We start with the target, MazF from the cyanobacterium Aponinum (*Cyanobacterium aponinum*), possibly a single domain of the full protein. MazF proteins are best known as the toxin half of bacterial toxin-antitoxin pairs.

Target sequence: MSDFDVFPRQGEIYLCRASKQSGDTKKRPVVVVSLDVRNQYSSTVLVVPFSSFIEGIENNPCRVLVKKGEGGLMVDSVAMADLITNIKKNYLESSVYGVISQSYLTKIQRAISLSMGVFL

The binder is a minibinder of 67 residues.

Starting design: NIKRFAKREGGILVRIKVEKKDGETNVQLETKKNVIAILFDRLLTEEEIKKVVEELIKLIVKKDLEQ

The two are predicted to dock like this:
Amino acid sequence: MSDFDVFPRQGEIYLCRASKQSGDTKKRPVVVVSLDVRNQYSSTVLVVPFSSFIEGIENNPCRVLVKKGEGGLMVDSVAMADLITNIKKNYLESSVYGVISQSYLTKIQRAISLSMGVFL
Amino acid sequence: NIKRFAKREGGILVRIKVEKKDGETNVQLETKKNVIAILFDRLLTEEEIKKVVEELIKLIVKKDLEQ
């Protein structure tokens, strides 16, 4: 198995470090949203971070509530689609944390589009 | 370094552009209906480009047929 056969796949959740430079050791769950072929051959992936702070979610259509248990998440969590971020793959833990359903992935994709002013 | 070529897949003409510049590789596919472009942050080998193009052809042809 070559190094390019093992890569993050769209819809997978990983724990990742917020920043290696700051010394911050807290890990946050993120969902990979970029295409598998990009994830395979680039040093980076596009991710959407989760937060456990769900206050005010009804007023932000760019935030998607993901219920506890989905993708292995231990608490109700908010996918913050407006904070989509490009990160190096080595910021992700080597083991996949979980996989969200296609239904939630679709909701997150729509929220990403909305954050850019595209209504799908 | 820019390479342009075309392939026909499933009755659909796919035009392909591969550009290597500044340590990056840009792969663009275009049909009459759709465009897919991905920027890779490294220089891909010819073997890697071949695999990327094969996967992207599947995606763009599927999208064309859905329309």

In the predicted complex, the binder meets the target with the end of its fourth strand, the loop that follows, and one face of its first helix. The target offers a short helical stretch with V37, R38, Q40 and Y41, then S42, S43 and T44, with F4 and L35 in loops nearby.

On the binder's strand, I38 rests against the target's R38, and F40 lies against Y41. In the loop, D41 hydrogen-bonds to S43, including its backbone, while R42 covers F4 and hydrogen-bonds to the backbone of Y41. On the helix, E48 and V52 both touch Y41, and V52, E55 and L56 gather around V37.

Nothing here comes from the lab: the structures are predicted, and each effect is called from how sure the structure predictor is of the interface. So "ranks higher" means a better prediction, not proven binding. Each design is compared with the reference, the best design so far, and replaces it only if it ranks higher.

## F40L

The first mutation is on the strand. F40 lays its aromatic ring against the target's Y41, and F40L replaces that ring with a smaller, branched, still greasy side chain.

The design ranks about level with the reference, so the starting design stays in place. In the model, L40 keeps the contact with Y41 and also reaches R38, while the neighbouring D41 picks up a hydrogen bond to S42. A likely reading is that a nonpolar side chain is enough to hold this spot, with or without the ring.

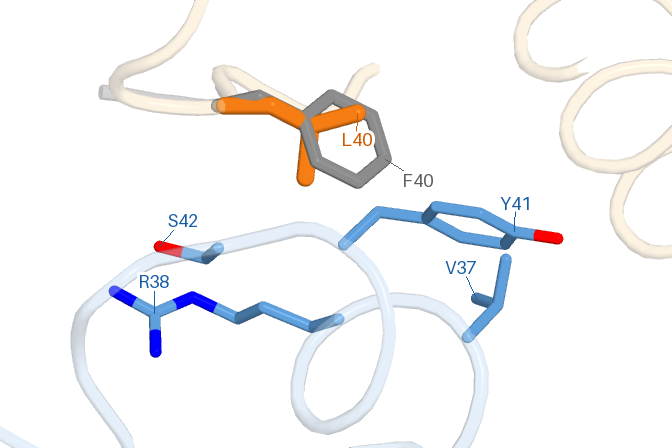
Close-up of F40L, with the old side chain in gray, the new one in orange, and the target's V37, R38, Y41 and S42 in blue. Dashes in these pictures mark polar contacts in a single prediction; a bond that most other predictions lack is treated as absent in the text.

## L39E

Next door on the strand, L39 sits at the margin of the interface, only grazing the target's R38 and S42. L39E trades a greasy side chain for a negatively charged one.

There is little to separate this design from the reference, which is kept. E39 still brushes S42, but its light touch on R38 is gone. One might expect an acid to seek out an arginine, yet the model shows no such pairing. The side chain probably matters little because it has so little contact with the target in either form.

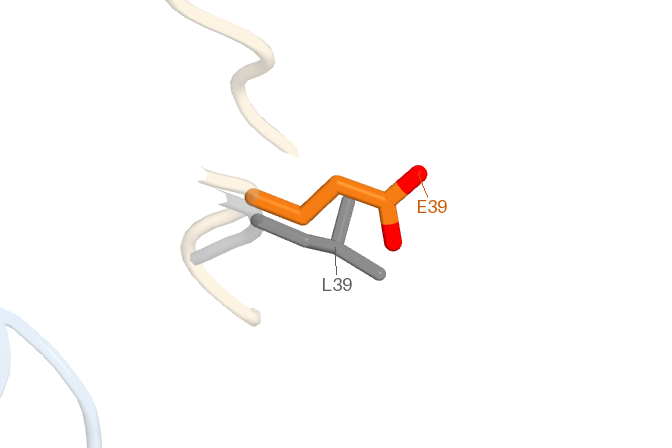
Close-up of L39E, where no target residue is close enough to be drawn.

## L44Y

Now the loop between strand and helix. L44 makes only slight contact with the target's Y41 in the reference. L44Y puts in a much larger aromatic side chain that carries a hydroxyl group.

This design ranks lower, and the reference is unchanged. The predictor no longer settles on a binding arrangement it trusts, so there are no reliable new contacts to describe. Tyrosine's extra bulk may be hard to fit in this loop, though without a dependable model that remains a guess.

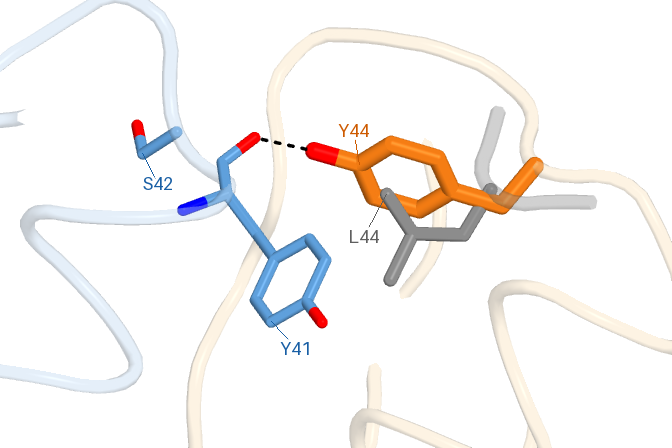
Close-up of L44Y beside the target's Y41 and S42.

## L39W

Back to position 39, where the reference leucine skims R38 and S42. L39W brings in the largest of the natural side chains, flat and aromatic.

Again the ranking hardly moves, and the reference stands. W39 keeps only a faint touch on R38, while D41 next to it gains a hydrogen bond to S42. An acid and a large aromatic ring have now given much the same result here, which suggests that this position points largely away from the target.

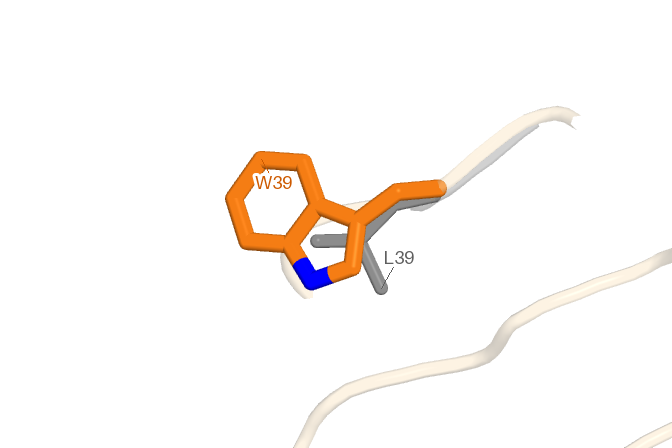
Close-up of L39W, where no target residue is close enough to be drawn.

## E55N

On the helix, E55 lies against the target's V37. E55N shortens the side chain and removes its negative charge, but leaves it polar.

The outcome is a near tie, so the reference carries on. N55 still rests against V37. Since valine has no charge to pair with, the glutamate's charge is probably not what this contact depends on.

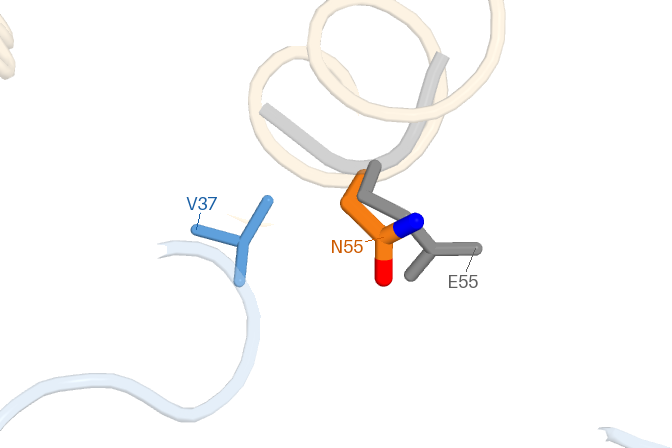
Close-up of E55N next to the target's V37.

## R42D

R42 is one of the busier loop residues. Its long side chain covers the target's F4 and hydrogen-bonds to the backbone of Y41. R42D swaps it for a short side chain of opposite charge.

This design ranks lower than the reference, which is retained. No trustworthy placement on the target comes back, so the contacts of D42 can't be read. The likely cost is reach: aspartate is much shorter than arginine and would struggle to cover F4 as well as reach Y41. The reversed charge may also play a part.

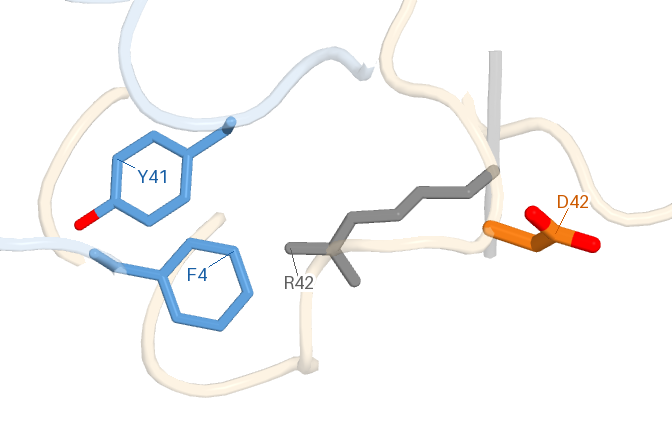
Close-up of R42D near the target's F4 and Y41, with the variant laid onto the earlier design's pose.

## I38L

At the start of the strand's contact region, I38 rests against the target's R38. I38L keeps the same number of carbons but moves the branch point further from the backbone.

The two designs rank about equally, and the reference doesn't change. L38 touches both V37 and R38, but only lightly. Both side chains are greasy and of similar size, which fits the small effect.

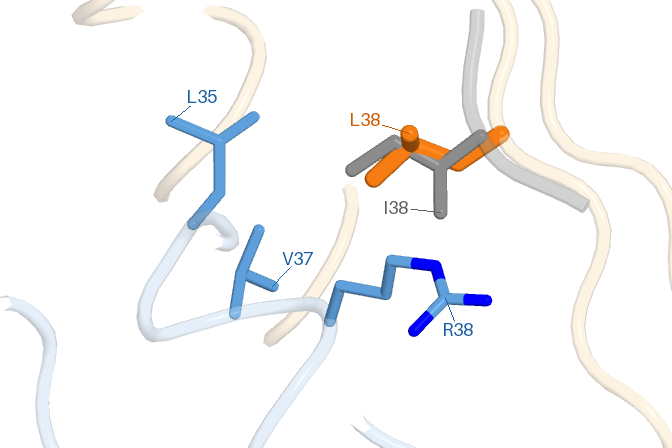
Close-up of I38L with the target's L35, V37 and R38.

## F40E

We return to F40 and its contact with the target's Y41. F40E replaces the aromatic ring with a negatively charged side chain.

The design ranks lower, leaving the reference where it was. The predicted interface loses its certainty, so E40 can't be assigned contacts. Set beside F40L, which held level, the result suggests that position 40 needs a nonpolar side chain, and that a charged one is poorly suited to lying against Y41.

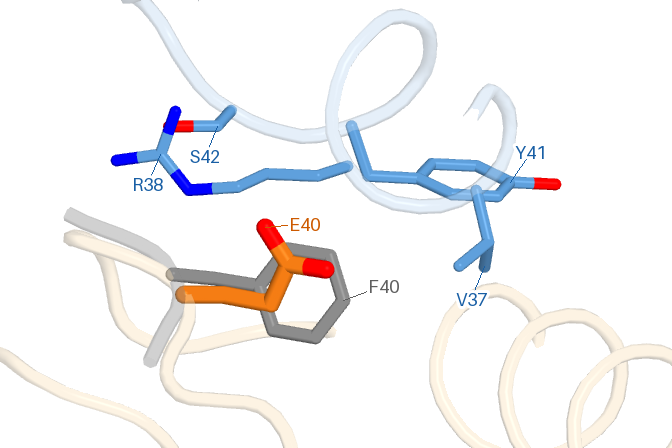
Close-up of F40E with the target's V37, R38, Y41 and S42.

## N1D

This mutation is at the very first residue of the binder. N1 has no lasting contact with the target. N1D is nearly the same size but adds a negative charge.

It makes no real difference to the ranking, and the reference stays. D1 has no steady contact either, which is the simplest explanation for the lack of effect.

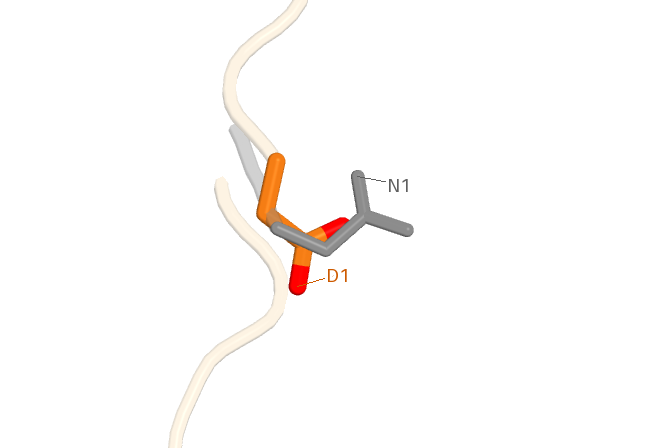
Close-up of N1D, where no target residue is close enough to be drawn.

## E48M

E48 sits on the helix face that looks toward the target, with its side chain against Y41. E48M exchanges the charged side chain for a long, flexible, nonpolar one.

This design ranks higher and becomes the new reference. M48 keeps the contact with Y41 and adds one with F4, and L44 in the loop now sits more firmly against Y41. The probable reason is polarity: a greasy side chain suits two aromatic neighbours better than a charged one does.

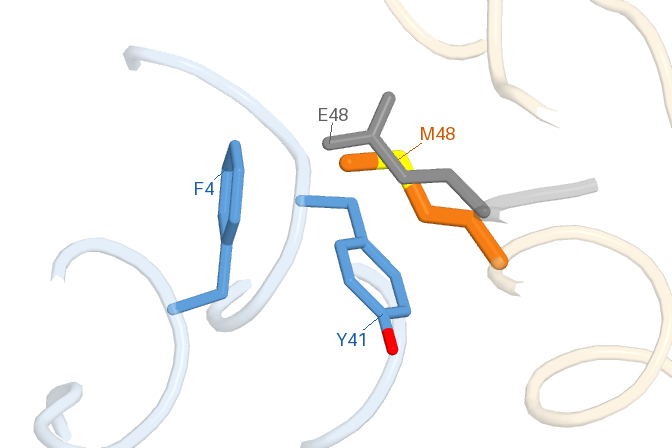
Close-up of E48M with the target's F4 and Y41.

## E47R

The new reference has M48, and this mutation is right beside it. E47 makes no steady contact with the target. E47R turns a negative side chain into a longer, positive one.

The design ranks far lower, and the reference with M48 is kept. The predictor loses confidence in how the two proteins meet. The contacts don't explain so large a drop, because E47 had none to lose. It is a reminder that a residue outside the interface can still matter to the prediction.

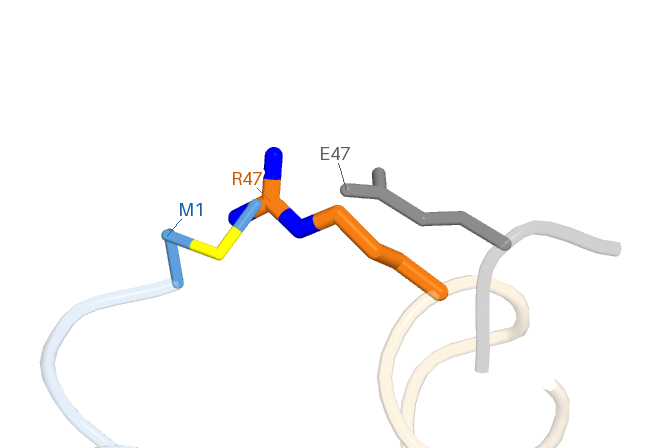
Close-up of E47R near the target's M1, with the variant laid onto the earlier design's pose.

## M48A

M48 now spans the target's F4 and Y41. M48A cuts that side chain back to a single carbon.

The design ranks lower, so M48 stays in the reference. A48 still meets Y41 but no longer reaches F4. Alanine is nonpolar too, so greasiness alone doesn't seem to be enough; length probably counts as well.

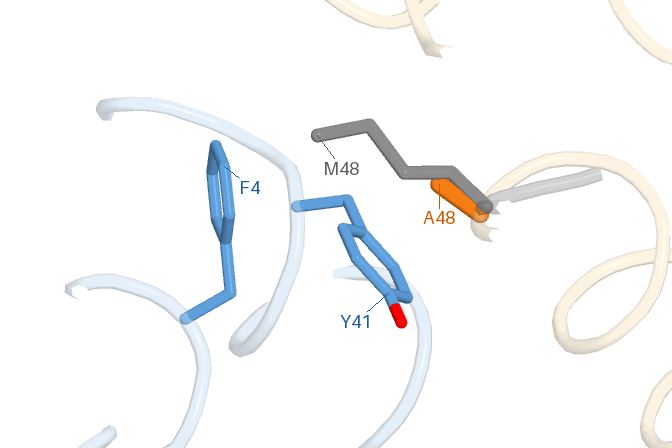
Close-up of M48A with the target's F4 and Y41.

## K51H

One helical turn or so from position 48, K51 only skirts the target's Y41. K51H replaces a long, flexible, positively charged chain with a compact aromatic ring that can also hydrogen-bond.

This one ranks higher, and the reference now carries both M48 and H51. H51 forms a hydrogen bond with Y41, where the lysine had only a passing touch. That added polar contact is the likely source of the gain.

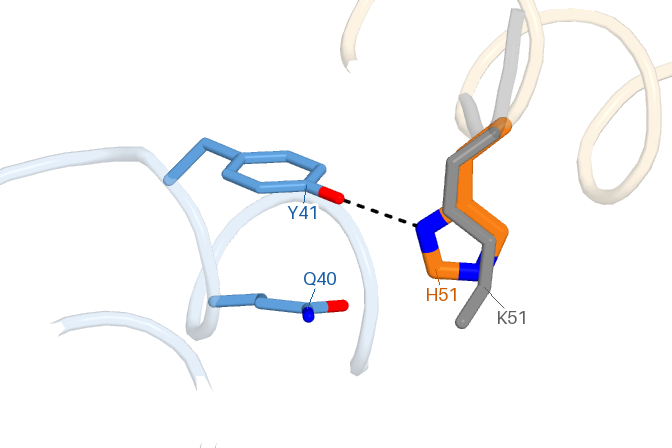
Close-up of K51H with the target's Q40 and Y41.

## L44I

In the current reference, L44 is settled against the target's Y41. L44I has the same atoms in a different arrangement, with the branch closer to the backbone.

The design ranks lower, and the reference keeps its leucine. I44 has only a slight hold on Y41. Nearby, R42 moves its contact from F4 to S43. Size and polarity are essentially unchanged, so the shape of the side chain is the likely cause.

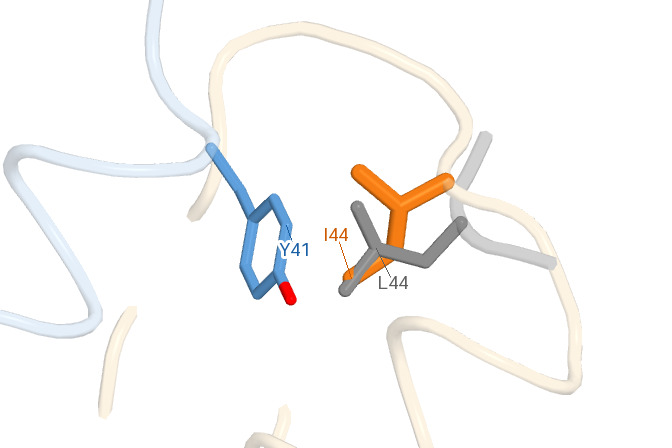
Close-up of L44I with the target's Y41.

## I38V

Position 38 comes up again, with I38 lying against the target's R38. I38V trims one carbon and keeps the branch next to the backbone.

The design ranks higher and becomes the reference, now with V38, M48 and H51. V38 holds on to R38, while D41 moves into contact with S42 and hydrogen-bonds to it through its own backbone. The smaller side chain may let the neighbouring loop sit closer, but that is only an inference.

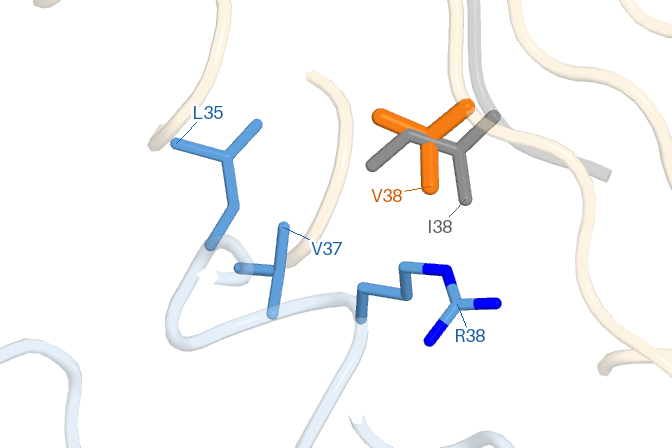
Close-up of I38V with the target's L35, V37 and R38.

## V52I

The last mutation is on the helix, where V52 rests against the target's Y41 in the current reference. V52I adds a single carbon.

It ranks lower, and the reference keeps V52. I52 still touches Y41, and L56 gains contact with V37, but R42 gives up its contact with F4. The extra bulk may disturb a close fit, with the loss at F4 as the visible sign.

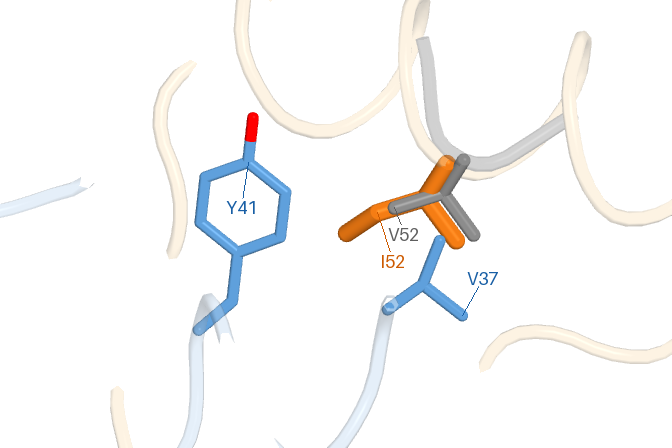
Close-up of V52I with the target's V37 and Y41.

## The final design

The best design is therefore the starting sequence with I38V + E48M + K51H. It ranks far higher than the start, and its predicted interface is a confident one.

Final design: NIKRFAKREGGILVRIKVEKKDGETNVQLETKKNVIAVLFDRLLTEEMIKHVVEELIKLIVKKDLEQ

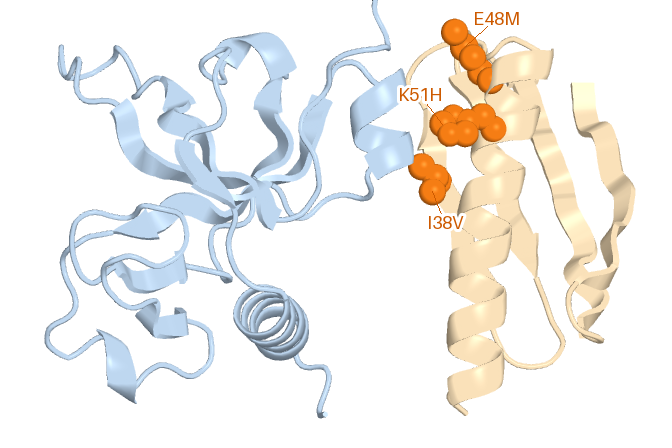
The whole final complex, with the target in pale blue, the binder in pale orange, and the side chains that differ from the start shown as orange spheres.

## What this target wants from a binder

The predictions favor a binder built around the target's Y41, with F4 as a second anchor. In the final model, F40, L44, M48, H51 and V52 all touch Y41, while R42 reaches its backbone.

Position 48 favors a long, nonpolar side chain that spans F4 and Y41; both glutamate and alanine rank lower there. Position 51 favors histidine, which can hydrogen-bond to Y41. Position 40 should stay nonpolar: phenylalanine and leucine rank about the same, while glutamate ranks lower.

The loop is less forgiving. At position 44, leucine is favored over both the bulkier tyrosine and the differently branched isoleucine. At 42, the long, positive arginine serves F4 and Y41, and a short acid is a poor substitute. D41 makes hydrogen bonds to S42 and S43 in the final model, but it was never mutated, so its own importance is untested.

Valine is favored at 38, beside the target's R38, with isoleucine and leucine both a step behind. It is also favored over isoleucine at 52. Positions 39 and 55 accepted the changes tried, as did residue 1, so they offer room for other needs.

What to avoid, then, is charge against Y41 at position 40, added bulk at 44 or 52, and a short side chain at 48. Leave E47 alone too: reversing its charge brought the steepest fall, for reasons the contacts don't reveal. All of this is what the model expects, and only an experiment can show whether the design binds.